# Shaping an antibody interface against a TIGR04540 family protein

This site on a bacterial TIGR04540 family protein mixes greasy and charged chemistry in a small space. A loop presents a methionine beside a lysine, while nearby helices set hydrophobic side chains among acidic and basic ones. An antibody must cover the nonpolar surface without leaving polar groups stranded, cut off from both water and hydrogen-bond partners.

Target sequence: MNILKNPTTVKLLAAQLILACDAYISMKISEKQFKDLIFHYASYHGTKLFSHNGINPTVINRIGKKRLELVNIMLQGFQYKL

Starting antibody Fv: VH: QVQLQESGPGLVKPSETLSLTCTVSGFPVTSHPLHWVRQAPGKGLEWLGVIHSSGFTYYNTPFTSRLTISVDTSKNQFSLKLSSVTAADTAVYYCARATDNYFDHWGQGTLVTVSS VL: EIVLTQSPDFQSVTPKEKVTITCRASQSVEYHLHWYQQKPDQSPKLLIKHATTLQSGIPSRFSGSGSGTDFTLTINSLEAEDAATYYCQQAYSPDQTFGQGTKLEIK

The two are predicted to dock like this:
């Protein structure tokens, strides 16, 4: 699975989240691999993933409600550093 | 030894909720993705949905408004609820465990008939 | 949705003959294509995983080939116990699908 670890734009990050969520749902990547990737985006691409009040609305609109639910599940335990 | 066993009422009235339980043994119910698949009499297999070890559920698109899959870790069971049933929901219902993304363990199936 | 189309729908076959069943996907599923056997009044049984890998305990007369969109299940020298319905399944996409099935009967 060719998922970019360091997307340069919000649009590209959302595209990677779609690929990663769908790979987890279809069991092509493990939960550990998926959670590690989500924590990586939160740590190193937080300005793209988050807004001042949660997940970036542009990301939400692009990935959809069901994948947003999954992203939020994987972010449990992540320490936010604003 | 991995085993899955479906149980529940064999007859459900139209517009009511179909409710089934799959009891698993030989592995914890939270350790693998668990699926429901059904087969109308004389027809093919239809995938309904999955509950992942994380608790995340994903349902086949036609069922997203009617289907709920949940787990009870204390009983080592997972369950299916399908609301607002019609005669088209008459089928044999299977629970299945996935390794990777293929179904290598299945329950024996249980027939549910939707009839007045 | 990825549609899997099997051919033929039905085949009446003489024992000892070679049988070929095809599964065509509406878009590439890579190797995420699996084959199942279902005998009357029984649960499905996994035969082939990842298009070509024989499941443990399955007789070697069964084999699978293909990748992407075109897949084949082969039964080399059919036996009477192979009378069943055969299904392909894709798990490439989150909405998993099965082919419509191929029923084999013994002449």
């Amino acid at each position: 699975m060719n998922i970019l670890k360091n997307p340069t734009t919000v649009k590209l990050l959302a595209a990677q989240l779609i690929l990663a969520c769908d790979a987890y749902i279809s069991m092509k990547i493990s939960e550990k691999q998926f959670k590690d990737l989500i924590f990586h985006y939160a740590s190193y691409h937080g300005t793209k993933l988050f807004s001042h009040n949660g997940i970036n609305p542009t990301v939400i609109n692009r990935i959809g409600k069901k994948r947003l639910e999954l992203v939020n599940i994987m972010l449990q335990g992540f320490q936010y550093k604003l | 030894q991995v085993q899955l066993q479906e149980s529940g009422p064999g007859l459900v009235k139209p517009s009511e909720t179909l409710s089934l339980t799959c009891t698993v043994s030989g592995f914890p119910v939270t350790s693998h993705p668990l699926h429901w698949v059904r087969q109308a009499p004389g027809k093919g297999l239809e995938w309904l949905g999955v509950i992942h070890s994380s608790g995340f559920t994903y349902y086949n698109t036609p069922f997203t408004s009617r289907l709920t899959i949940s787990v009870d870790t204390s009983k080592n069971q997972f369950s299916l609820k399908l609301s607002s049933v019609t005669a088209a929901d008459t089928a044999v219902y299977y629970c299945a465990r996935a390794t990777d993304n293929y179904f290598d363990h299945w329950g024996q199936g249980t027939l549910v008939t939707v009839s007045s | 949705e990825i549609v899997l189309t099997q051919s033929p729908d039905f085949q009446s076959v003489t024992p000892k003959e070679k049988v070929t069943i095809t599964c065509r996907a509406s878009q590439s599923v890579e190797y995420h294509l699996h084959w199942y056997q279902q005998k009357p009044d029984q649960s499905p049984k996994l035969l082939i995983k990842h298009a070509t890998t024989l499941q443990s305990g399955i007789p070697s007369r069964f084999s699978g080939s293909g990748s992407g969109t075109d897949f084949t299940l082969t039964i080399n020298s059919l036996e009477a116990e192979d009378a069943a319905t055969y299904y392909c399944q894709q798990a490439y996409s989150p909405d998993q699908t099965f082919g419509q099935g191929t029923k084999l009967e013994i002449k």

Numbering is sequential along each chain. Antibody residues carry a VH or VL label, and unlabelled residues belong to the target. All structures and binding outcomes here are computed predictions, with no experiment behind them.

At the start, VH P33, VH H35, VH A98 and VH N101 surround M27. CDR-H2 reaches Y24, I25, E31 and the helical stretch from K66 to I73, while VL contacts D22, I25 and K28. Each mutant is compared with its parent, the best design so far.

## 1. VH S54L + VL P94N

This mutant's predicted affinity for the target decreases. VH S54 hydrogen-bonds to Y24 and, through its backbone, to E31. Leucine trades both bonds for packing against E31, I73 and M74. VL N94 keeps proline's contacts and adds a hydrogen bond to D22, while VH A98 loses touch with M27. The losses may outweigh the new contacts, though neither mutation can be blamed alone. The parent stays.

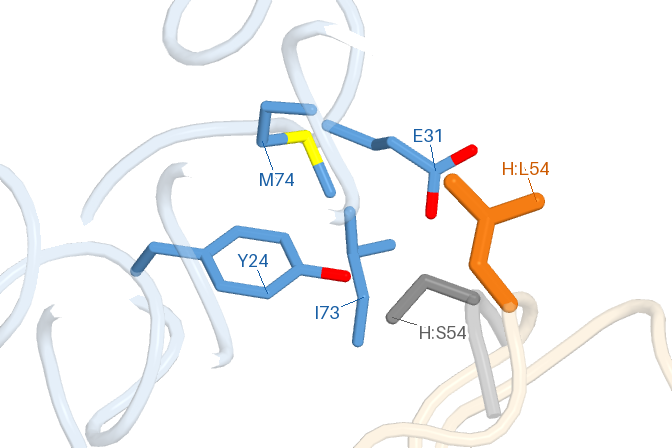
VH S54L near Y24, E31, I73 and M74, with the old side chain gray, the new one orange and target residues blue. These views use one predicted model apiece and draw its polar contacts as dashes; the text counts only contacts that most of the models share.

## 2. VL A91S

This mutant is predicted to bind more strongly and becomes the parent. Alanine at this CDR-L3 position only grazes S26, and serine grazes both S26 and K28. A hydroxyl may suit these polar neighbors, but such faint contacts do not explain the gain.

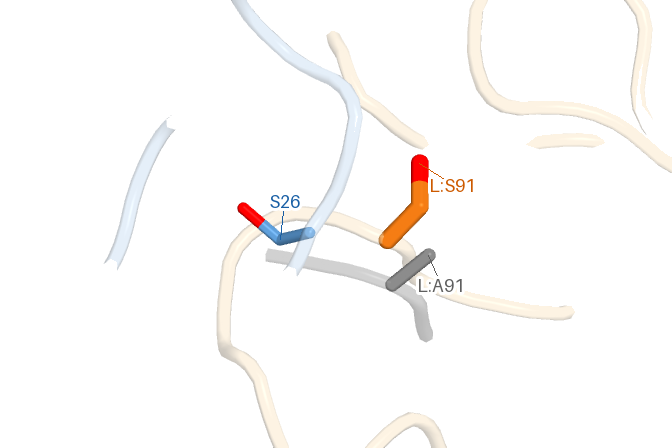
VL A91S beside target S26.

## 3. VH N101T + VL P94T

This pair is a keeper, expected to bind the target better. In CDR-H3, VH T101 retains the M27 contact and also reaches K28. VL T94 rests against D22 and I25, as proline did. The gain comes despite the loss of a backbone hydrogen bond that the parent makes from VL Y92 to S26. This comparison cannot divide the credit, and both mutations carry forward.

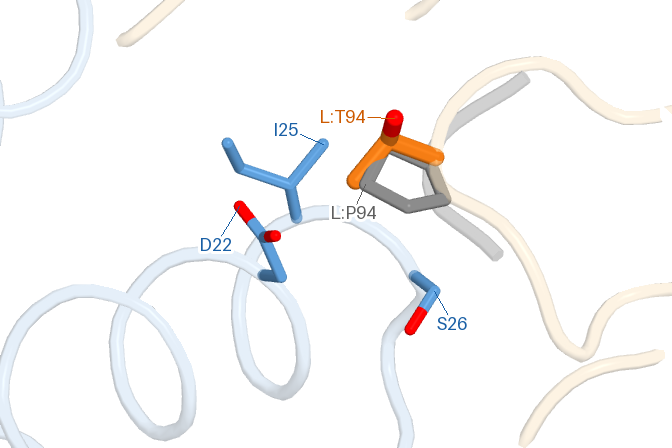
VL P94T with target D22, I25 and S26.

## 4. VH S54F + VL S93R

From what the model says, this pair likely diminishes binding greatly, so the parent stays. No reliable bound arrangement emerges, leaving the new contacts unknown. Phenylalanine removes the hydroxyl that bonds to Y24, while arginine puts a long, positive side chain where VL S93 only brushed S26. Either could be disruptive.

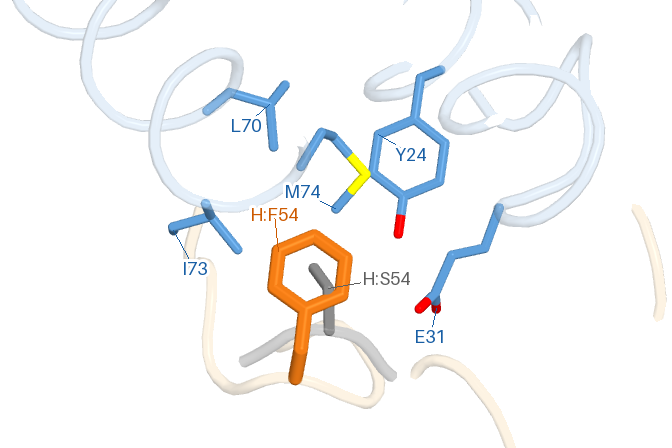
VH S54F with target Y24, E31, L70, I73 and M74.

## 5. VH H52I

Computed affinity falls sharply, and the mutation is dropped. VH H52 lies against Y24 and I25 and hydrogen-bonds to the I25 backbone. Isoleucine keeps only the Y24 contact. Although VL Y92 gains packing with K28, the VH S54 bond to E31 disappears, as do the contacts of VH Y58 with K66 and VH T101 with K28. Histidine's flat, polar ring seems to help seat the wider interface.

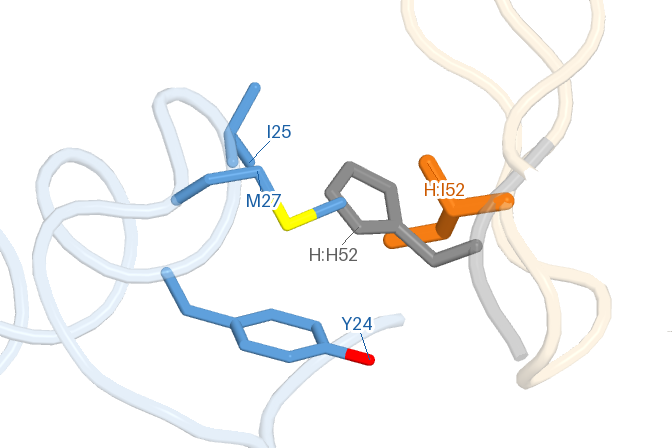
VH H52I with target Y24, I25 and M27.

## 6. VH A98M + VL H32D

This mutant is expected to bind much less strongly and is discarded. In CDR-L1, VL D32 replaces packing against K28 with a salt bridge. In CDR-H3, VH M98 makes less contact with M27 than the smaller alanine did. VH H35 also loses M27, and VH T101 loses K28. Methionine may crowd the pocket, though removing the VL ring could matter too.

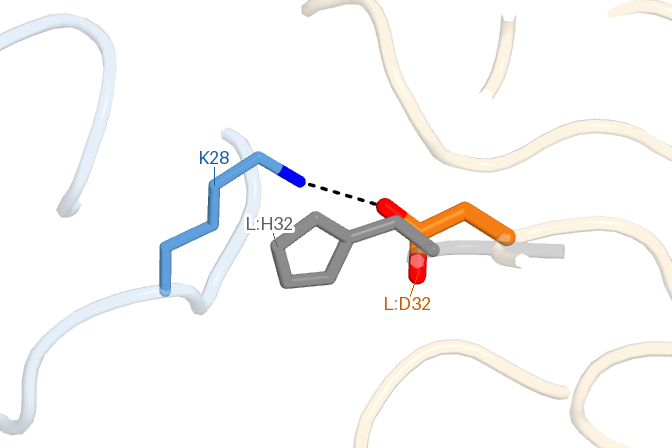
VL H32D beside target K28.

## 7. VL Y92D

The prediction is no gain, no loss, and the parent stays. Aspartate preserves this position's backbone hydrogen bond to K28 and adds a salt bridge to it. The attraction may only just repay the cost of stripping water from the two charges.

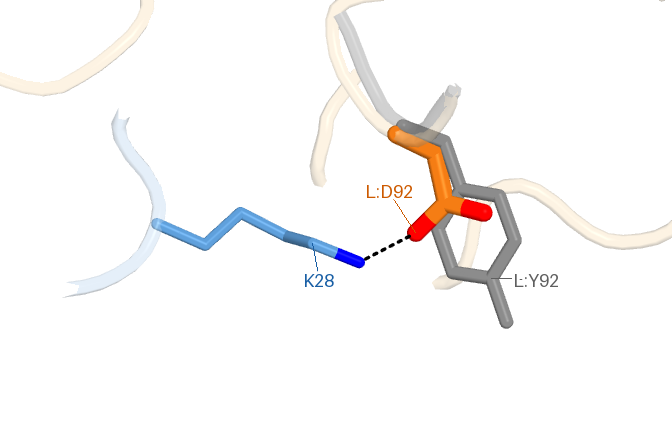
VL Y92D beside target K28.

## 8. VH T57E + VH A98F

According to the model, this pair likely weakens binding severely, and neither mutation is kept. VH E57 retains the backbone bond to K66 without gaining a salt bridge. VH F98 still touches M27, but VH H35 no longer does. Both larger replacements for VH A98 thus coincide with the same lost contact, suggesting limited room, although neither is tested alone.

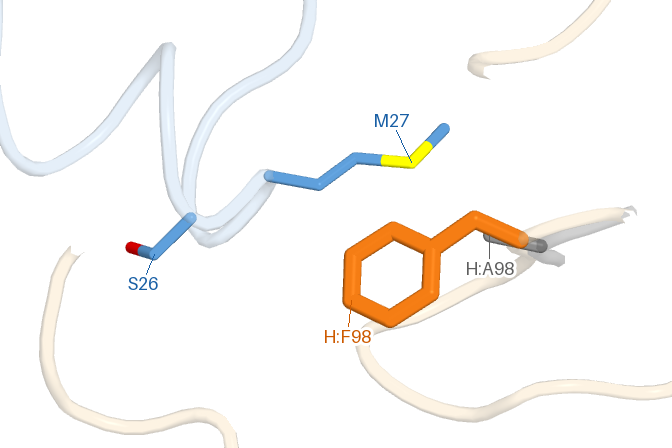
VH A98F with target S26 and M27.

## 9. VH F56T + VL Y92H

Predicted affinity drops steeply, leaving the parent in place. The model cannot place this mutant with confidence. In the parent, VH F56 spans I25, K66, E69, L70 and I73, a surface that threonine is probably too small to cover. Since VL Y92 tolerates aspartate, losing phenylalanine is the likelier cause, though histidine may contribute.

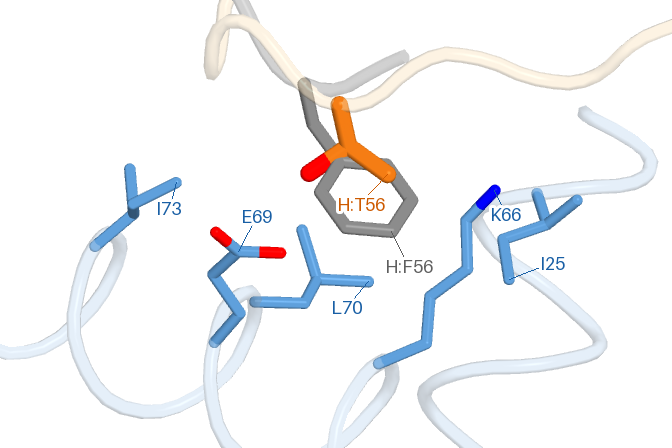
VH F56T with target I25, K66, E69, L70 and I73.

## 10. VL S91A + VL T94I

In the model, this mutant probably binds about as strongly as the parent, which stays. VL I94 covers D22 and I25 as threonine does, and VL A91 loses only a faint touch on S26. Because serine was favored in mutant 2, isoleucine might be offsetting its removal, or serine may matter less in this background.

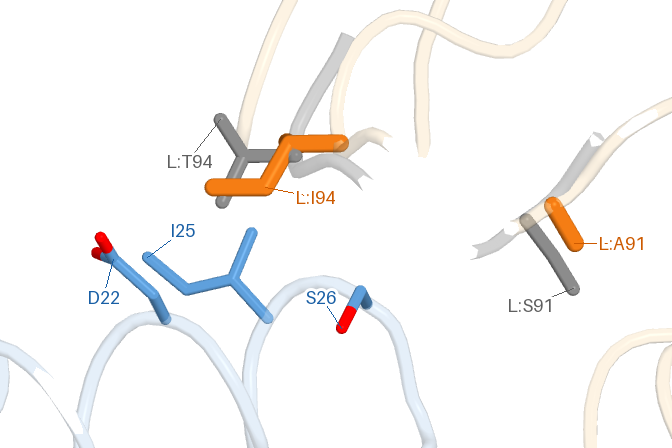
VL S91A + VL T94I with target D22, I25 and S26.

## 11. VH T101N

This reversion brings no predicted gain or loss, so threonine remains. Asparagine keeps M27 and gives up K28, a contact that appears dispensable here. By inference, VL P94T supplies most of the benefit in mutant 3, although its unchanged contact partners do not show why.

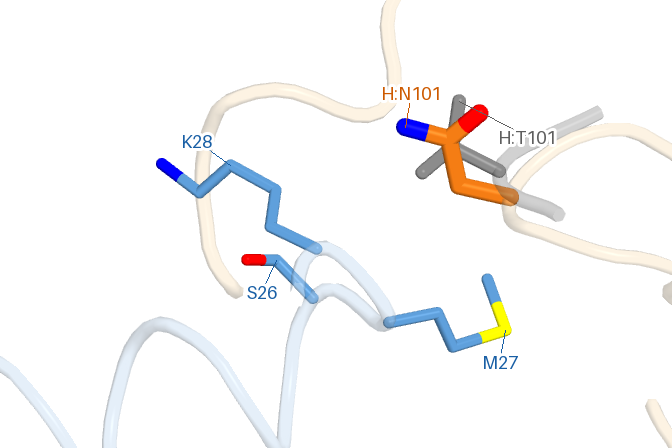
VH T101N with target S26, M27 and K28.

## 12. VL Y31T + VL H32Y

From what the model says, this pair likely enhances binding greatly, and the mutant becomes the parent. VL position 31 makes no lasting target contact before or after, while both rings at VL position 32 lie against K28. Tyrosine's larger aromatic face may better accommodate lysine's hydrocarbon stem and positive tip. An indirect effect of VL T31 on CDR-L1 is also possible.

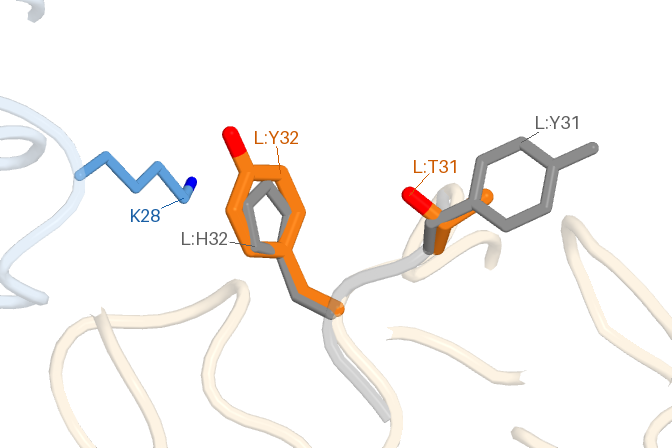
VL Y31T + VL H32Y with target K28.

## 13. VH H52V + VH T101N

Modelled affinity decreases sharply, and the pair is dropped. VH V52 merely skims Y24 and M27 and loses histidine's bond to the I25 backbone. VH N101 now bonds to that backbone but leaves K28, and VH T57 gains a bond to K66. Meanwhile, VH S54 loses both hydrogen bonds and VH H35 loses M27. Since VH T101N alone was neutral, replacing VH H52 is the probable cause.

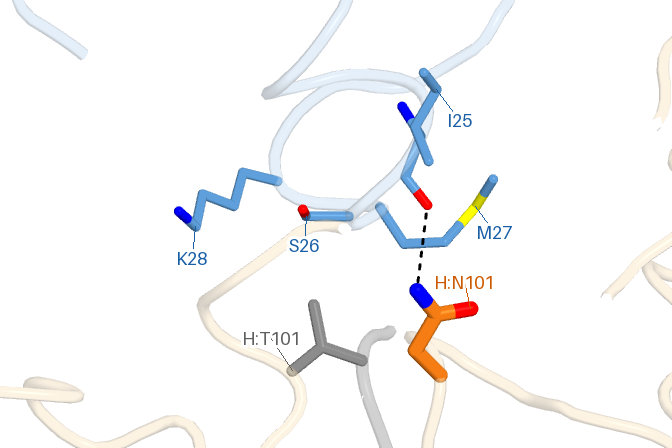
VH T101N with target I25, S26, M27 and K28.

## 14. VH T101D + VL Y32L

This mutant is predicted to bind far less strongly, so the parent stays. VH D101 touches M27 but neither packs against K28 nor forms a salt bridge with it. VL L32 still meets K28, without an aromatic face. Placing a charge beside methionine, removing the ring, or both could account for the loss.

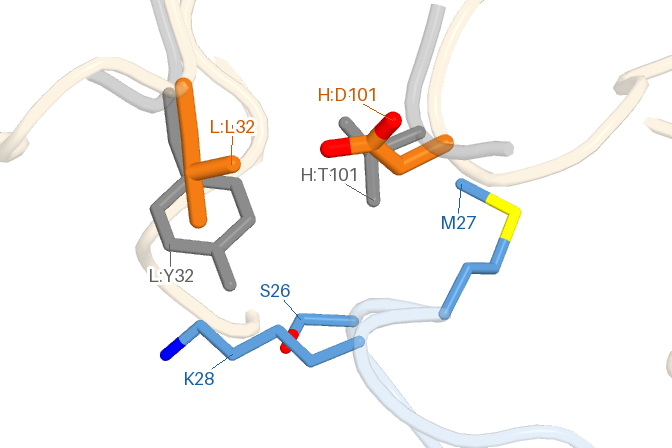
VH T101D + VL Y32L with target S26, M27 and K28.

## 15. VH S54L

This is one to drop, expected to bind the target much worse. Leucine leans against E31 and I73 but forfeits the hydrogen bonds to Y24 and E31. Unlike in mutant 1, the mutation stands alone, supporting the inference that nonpolar bulk cannot replace serine's small, polar fit.

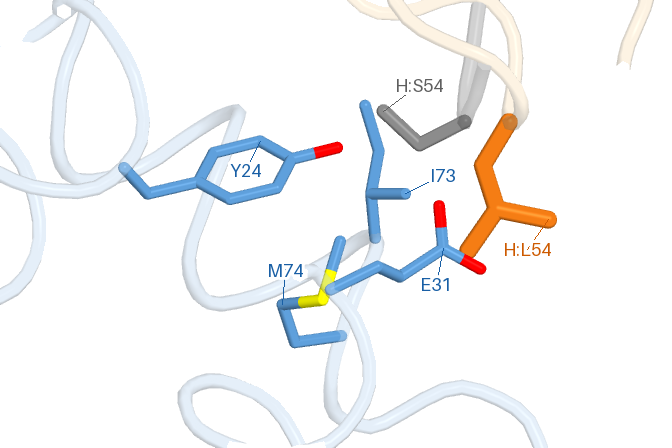
VH S54L with target Y24, E31, I73 and M74.

## What this target wants from a binder

The best design is mutant 12, carrying VH N101T + VL Y31T + VL H32Y + VL A91S + VL P94T. It has a confidently modelled interface and is predicted to bind far better than the start.

Final sequence: VH: QVQLQESGPGLVKPSETLSLTCTVSGFPVTSHPLHWVRQAPGKGLEWLGVIHSSGFTYYNTPFTSRLTISVDTSKNQFSLKLSSVTAADTAVYYCARATDTYFDHWGQGTLVTVSS VL: EIVLTQSPDFQSVTPKEKVTITCRASQSVETYLHWYQQKPDQSPKLLIKHATTLQSGIPSRFSGSGSGTDFTLTINSLEAEDAATYYCQQSYSTDQTFGQGTKLEIK

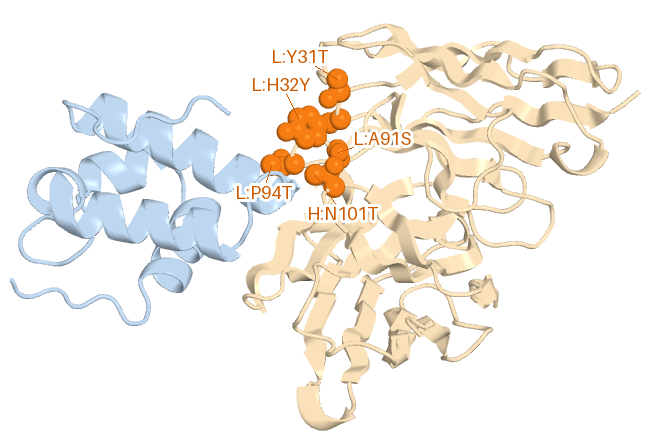
The final complex, with the target pale blue, the antibody pale orange and side chains that differ from the start as orange spheres.

In CDR-H2, the predictions favor a polar network beside aromatic packing. VH H52 bonds to the I25 backbone, the small VH S53 and VH S54 engage E31 and Y24, and VH F56 and VH Y58 cover I25 and the neighboring helical surface.

Around M27, they favor a small VH A98 alongside VH P33 and VH H35, with neutral threonine or asparagine at VH position 101. At K28, they favor VL Y32, tested together with VL T31, and a backbone bond from VL position 92, where tyrosine or aspartate serves. Elsewhere in CDR-L3, VL S91 with VL T94 does about as well as VL A91 with VL I94.

The predictions argue against aliphatic replacements for VH H52 and hydrophobic bulk at VH S54. Less certainly, because the evidence comes from paired mutations, they discourage enlarging VH A98 or removing the rings of VH F56 and VL Y32. Neither mutant with an added salt bridge to K28 improves, so preserving packing and hydrogen bonds appears to matter more than matching charges.